Scientist: What surface of the target does this nanobody cover?

Colleague: A helix, a neighbouring strand and the loop after that strand, on a Bacteroidota general stress protein with an FMN-binding split barrel domain. All structures and outcomes here come from computer prediction, with nothing measured in a lab.

Scientist: The target sequence is: MKLTNAAREIMSAAGTCALITLDEEGRPRVRAMDPFAPEGDFTVWFGTNSKSRKVNQIENDPRVTLYYLDGDASGYVMIHGTAQLINDPFEKEKRWKDAWEAFYKDKTEDYLLIKVSPIWMEVSSTSRGIYGDTITWQPPKVLFESVP

The starting nanobody, numbered sequentially rather than by an antibody scheme, is: QVQLVESGGGSVQAGGSLRLSCAASGNVSILLIMGWFRQGPGKEREGVASISRRLGKTYYTDSVKGRFTISQDNAKNTIYLQMNSLKPEDTAMYFCAGGVELGEYPLDEKYYNYWGRGTQVTVSS

The first round swaps binder Leu32 to Glu and Glu101 to Pro. Would it hold the target more firmly?

Colleague: No, far less firmly, the prediction says. In CDR1, Leu32 rests against target Leu85, Asn87 and Leu112. In CDR3, Glu101 hydrogen-bonds to target Gln84 and touches Ile86. The variant has no reliable pose, and either swap could be responsible.

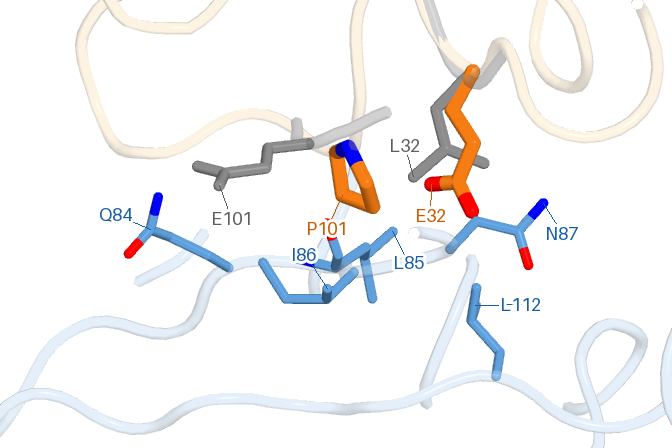
Leu32 to Glu and Glu101 to Pro, overlaid on the earlier pose near target Gln84, Leu85 and Leu112, with old side chains gray, new ones orange and target residues blue. Dashes in these pictures mark polar contacts in a single prediction; the text follows the consensus of the predictions, so the two can differ.

Scientist: With Glu101 to Tyr alone, does it bind less well than the starting design?

Colleague: No, it is predicted to bind better, and becomes the best design so far. Tyrosine gives up the hydrogen bond to target Gln84, but lies against Gln84, Ile86 and Asp88 and hydrogen-bonds to Asp88. Replacing a negative charge near that aspartate with a broad ring and a hydroxyl probably helps.

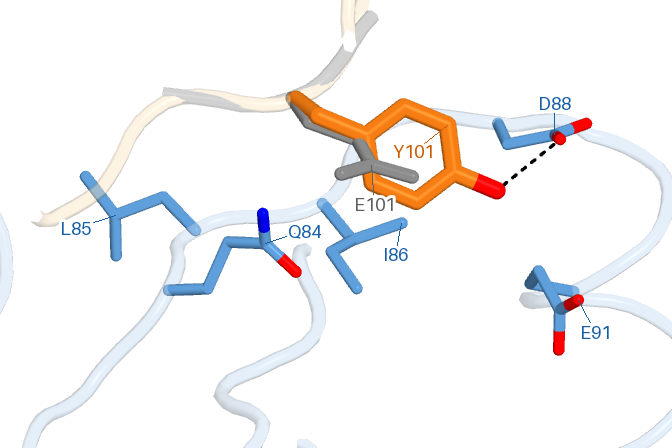
Glu101 to Tyr beside target Gln84, Ile86 and Asp88.

Scientist: Which describes Leu32 to Ala, a stronger binder or a weaker one?

Colleague: A much weaker one, as modelled, with no convincing pose. Leu32 now touches target Leu85, Ile86, Asn87 and Leu112, and a lone methyl group probably cannot fill that largely hydrophobic patch.

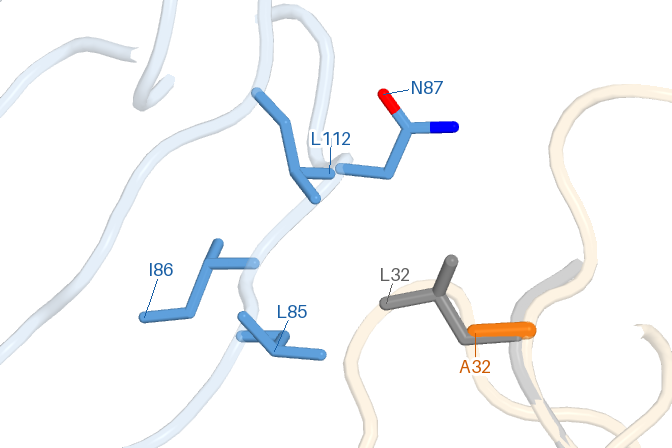
Leu32 to Ala, overlaid on the earlier pose near target Leu85, Ile86, Asn87 and Leu112.

Scientist: Take Leu102 to Glu with Tyr105 to Val, both in CDR3. Stronger or weaker?

Colleague: Far weaker in the prediction, which finds no dependable arrangement. Leu102 lies against target Glu59 and pairs backbones with Leu85, while Tyr105 hydrogen-bonds to the backbone of target Val147 and touches Pro148. Glutamate might repel Glu59, and valine lacks the hydroxyl, but I can't separate their effects.

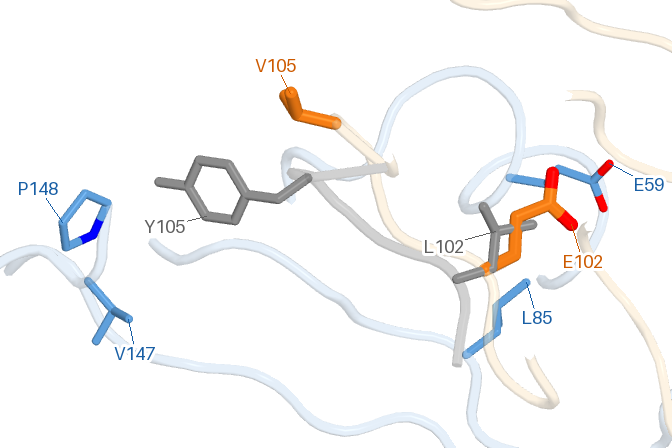
Leu102 to Glu and Tyr105 to Val, overlaid on the earlier pose near target Glu59, Leu85, Val147 and Pro148.

Scientist: How would you characterise Leu102 to Lys?

Colleague: Very unfavourable: predicted binding suffers badly. Lysine keeps both of leucine's contacts and adds a hydrogen bond to the backbone of target Glu59, though it forms no salt bridge. Binder Leu55, Val100 and Tyr101 each lose a contact. That hardly explains so large a drop, but leucine's shape and hydrophobicity may matter here.

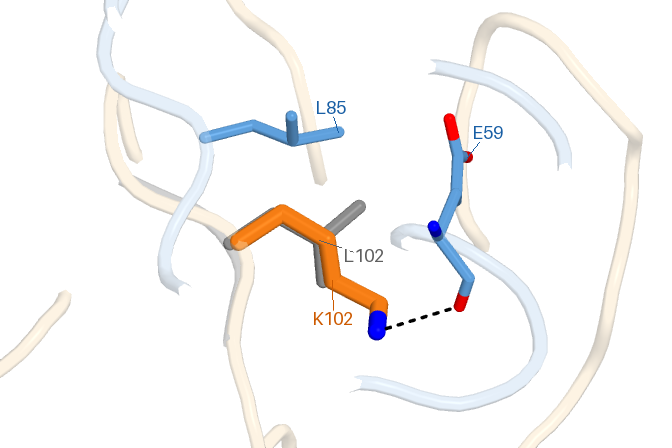
Leu102 to Lys beside target Glu59 and Leu85.

Scientist: Would Ser52 to Thr, in CDR2, give a firmer hold?

Colleague: No, the computed hold is about the same, so serine stays. Both small hydroxyl side chains touch target Glu59 and hydrogen-bond to it, and the extra methyl appears to be tolerated.

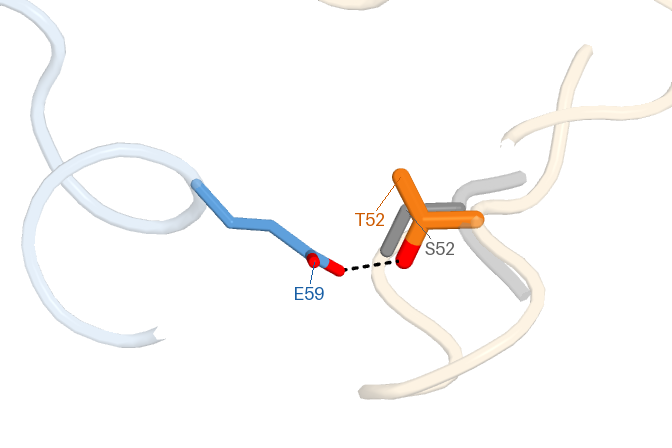
Ser52 to Thr beside target Glu59.

Scientist: Does the variant with Ser29 to Met, in CDR1, bind less well?

Colleague: No, it is expected to bind about as well, and the swap isn't kept. Either residue only grazes target Asn87 and Glu109, so the longer side chain seems to find little to grip.

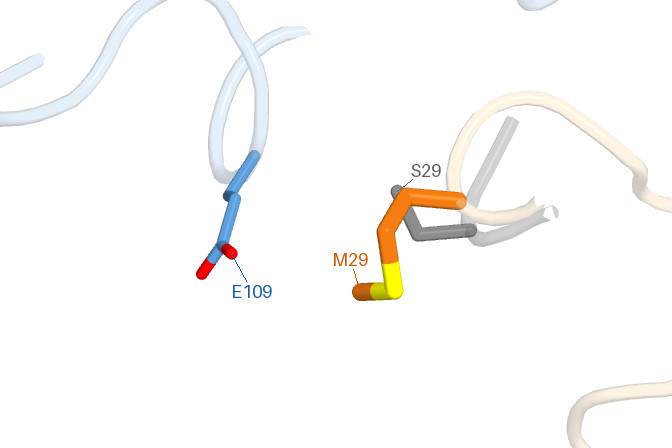
Ser29 to Met near target Glu109.

Scientist: Does Leu55 to Ile, in CDR2, make a stronger binder or a weaker one?

Colleague: A stronger one by prediction, and it carries forward. Isoleucine keeps leucine's contacts with target Asn56 and Glu59, including a backbone hydrogen bond, and also reaches Asn60. Binder Arg54 and Tyr59 gain hydrogen bonds to target Glu59, and binder Lys57 settles against Asn60. Branching nearer the backbone may seat the loop better on the helix.

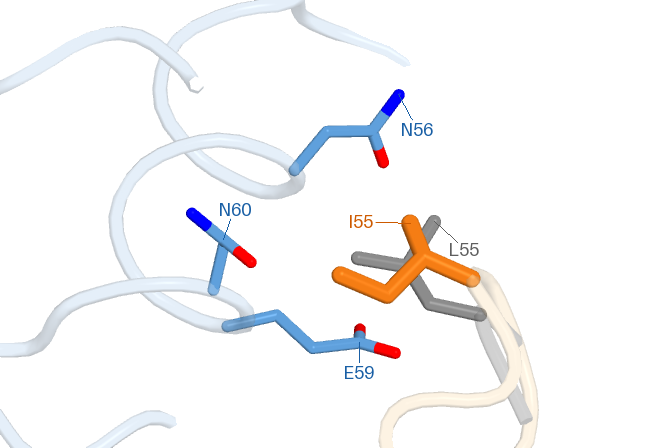
Leu55 to Ile beside target Asn56, Glu59 and Asn60.

Scientist: This round pairs Ile30 to Thr with Val100 to Leu. Is that stronger or weaker than the best design so far?

Colleague: Stronger, as computed, so both are kept. Both positions retain their backbone hydrogen bonds to target Asn87. Thr30 loses isoleucine's contact with target Pro89, and Leu100 touches Asp88 but no longer nestles against Asn87. Binder Arg54 gains a contact with target Val55. These changes don't clearly explain the gain, and neither swap can take the credit alone.

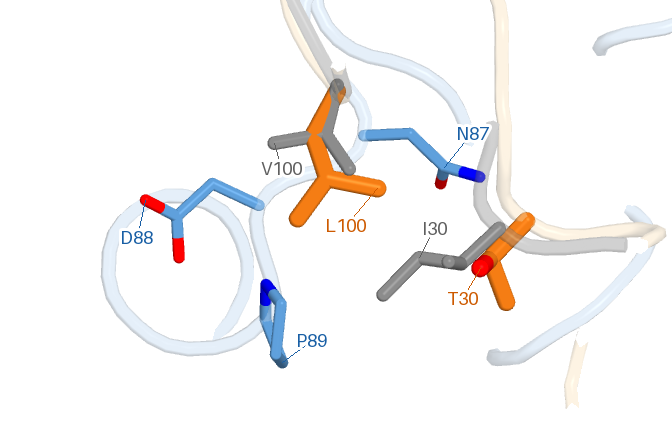
Ile30 to Thr and Val100 to Leu beside target Asn87, Asp88 and Pro89.

Scientist: What is the effect of Leu102 to Pro?

Colleague: Predicted binding suffers severely, and no trustworthy pose emerges. Proline has no backbone NH and restricts the chain's shape, so it probably disrupts the pairing with target Leu85, besides removing the leucine that lies against Glu59.

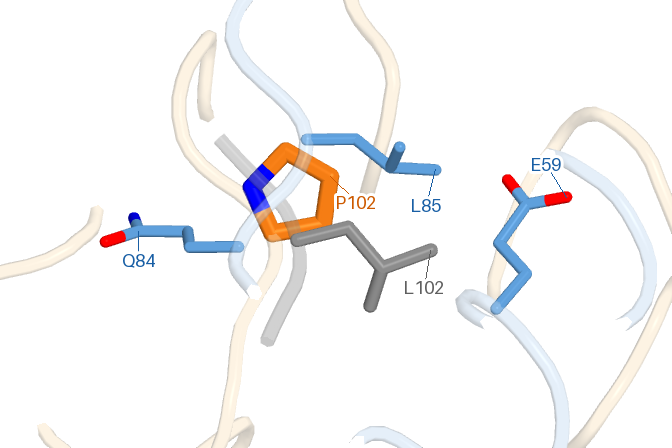
Leu102 to Pro near target Glu59, Gln84 and Leu85.

Scientist: Would Leu32 to Lys with Tyr101 to Phe hold more firmly?

Colleague: No, far less firmly in the model, which can't place it with confidence. Lysine would bring a charge to the patch around target Leu85 and Leu112, and phenylalanine lacks the hydroxyl for bonding to Asp88. The alanine result makes me suspect the loss of Leu32, but this pair doesn't isolate it.

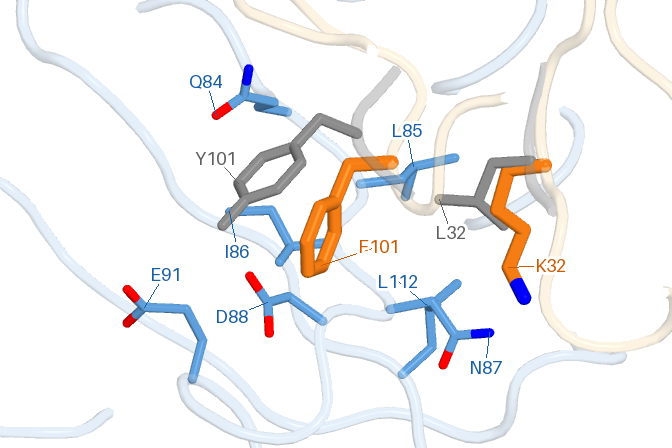
Leu32 to Lys and Tyr101 to Phe, overlaid on the earlier pose near target Leu85, Asp88 and Leu112.

Scientist: Does Leu32 to Ile with Leu100 to Trp bind less well?

Colleague: Yes, it is predicted to bind less well. Of leucine's four target partners, Ile32 keeps only Leu85. Trp100 preserves the backbone pairing with target Asn87 and spreads across Asn87, Asp88 and Pro89, while binder Arg54 loses its contact with Val55 and a bond to Glu59. Whatever tryptophan adds, the pair falls short.

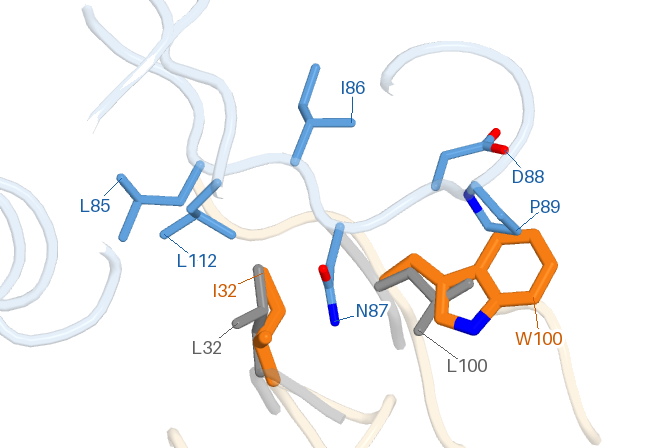
Leu32 to Ile and Leu100 to Trp beside target Leu85, Asn87, Pro89 and Leu112.

Scientist: And Thr30 back to Ile, with Leu102 to Thr: a stronger or a weaker binder?

Colleague: A far weaker one, computationally. Ile30 keeps the backbone bond to target Asn87, and Thr102 still touches Glu59 and pairs with Leu85. Around target Glu59, binder Ser52 loses its hydrogen bond and Arg54 trades a backbone bond for a salt bridge. Since earlier designs accommodate Ile30, losing Leu102 is the likelier cause, though that is an inference.

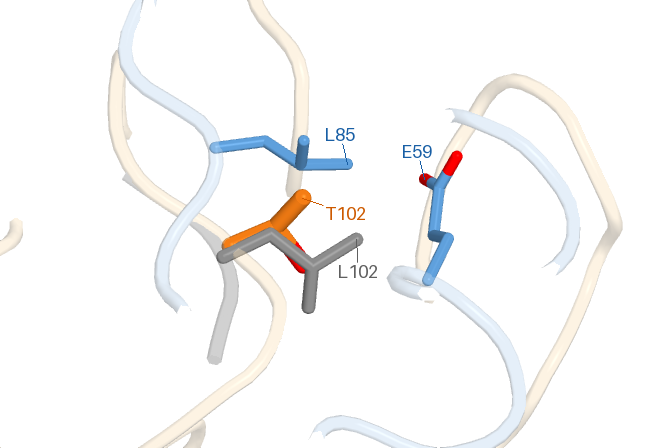
Leu102 to Thr beside target Glu59 and Leu85.

Scientist: Is the Ser52 to His variant stronger or weaker?

Colleague: Much weaker by prediction, with no credible pose. Serine and threonine both fit against target Glu59 and hydrogen-bond to it, so histidine's ring is probably too bulky for the space.

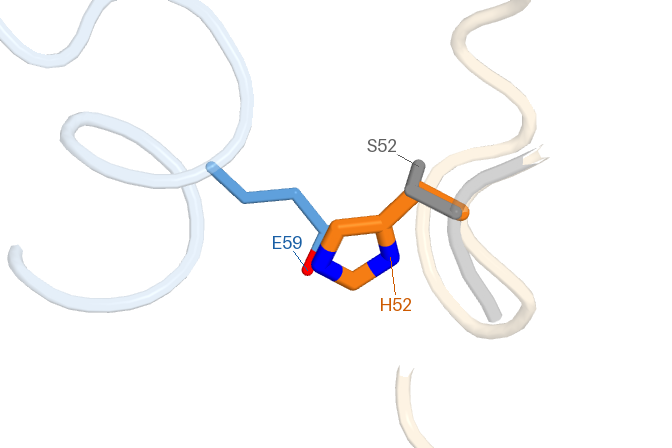
Ser52 to His, overlaid on the earlier pose near target Glu59.

Scientist: How would you describe Leu32 to Ile on its own?

Colleague: Unfavourable: modelled binding drops. Isoleucine again touches only target Leu85, losing Ile86, Asn87 and Leu112, and binder Arg54 loses target Val55. So this swap hurts even without Trp100. The two side chains are equal in size and similarly hydrophobic, which suggests that shape matters too.

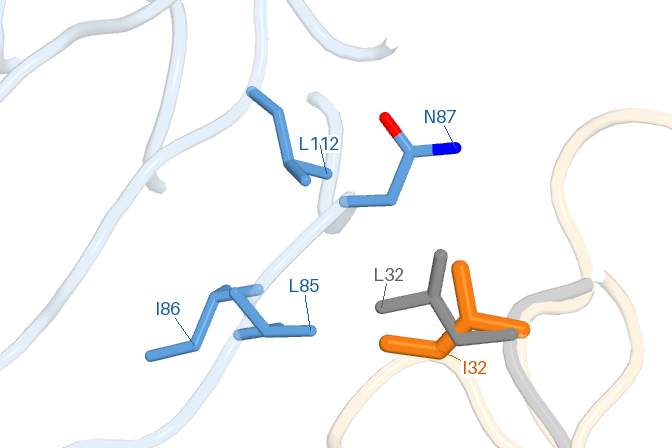
Leu32 to Ile near target Leu85, Ile86, Asn87 and Leu112.

Scientist: Would Leu32 to Ser hold the target more firmly?

Colleague: No, its predicted hold is far weaker, and the pose is uncertain. Small and polar, serine probably leaves the patch around target Leu85, Ile86 and Leu112 unfilled.

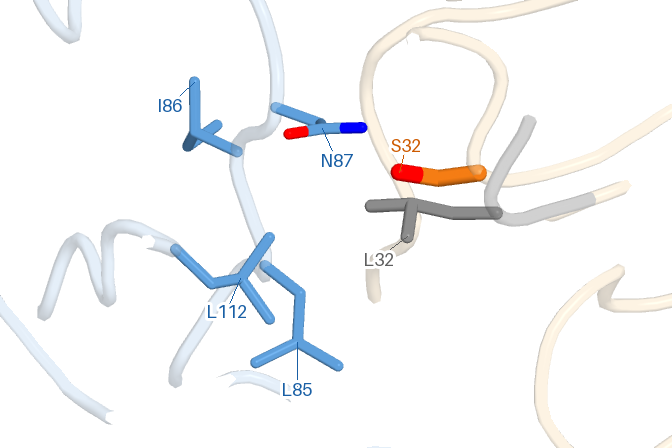
Leu32 to Ser, overlaid on the earlier pose near target Leu85, Ile86, Asn87 and Leu112.

Scientist: Which design comes out best overall?

Colleague: The one combining Glu101 to Tyr, Leu55 to Ile, Ile30 to Thr and Val100 to Leu. It is predicted to bind far better than the start, with a confidently modelled interface. Its sequence is: QVQLVESGGGSVQAGGSLRLSCAASGNVSTLLIMGWFRQGPGKEREGVASISRRIGKTYYTDSVKGRFTISQDNAKNTIYLQMNSLKPEDTAMYFCAGGLYLGEYPLDEKYYNYWGRGTQVTVSS

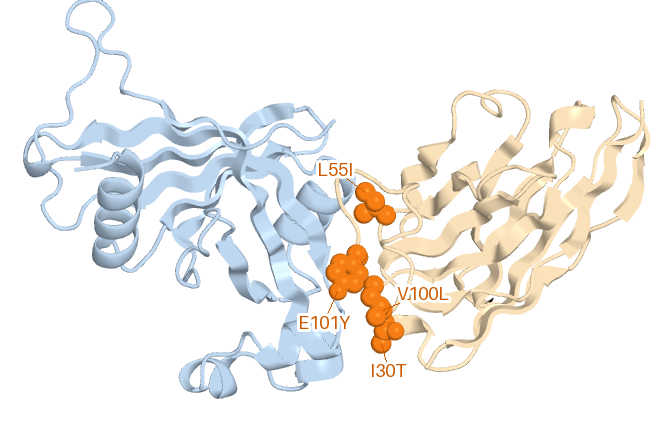
The final complex, with the target pale blue, the binder pale orange and side chains that differ from the start as orange spheres.

Scientist: So what does this target want from a binder?

Colleague: Along the target's strand and loop, the predictions favour backbone hydrogen bonds from binder positions 30 and 100 to Asn87, and from 102 to Leu85. Thr30 and Leu100 are favoured as a pair. Position 32 suits leucine, reaching across to target Leu112, and 101 suits tyrosine, lying over Gln84 and Ile86 and bonding to Asp88.

At the helix, they favour a small hydroxyl residue at 52 and leucine at 102, both against target Glu59, with isoleucine at 55 spanning Asn56 to Asn60. Binder Arg54 and Lys57 add hydrogen bonds there. Avoid bulk at 52 and replacing either Leu32 or Leu102: every variant that alters one of those leucines is predicted to bind less well, even with isoleucine at 32.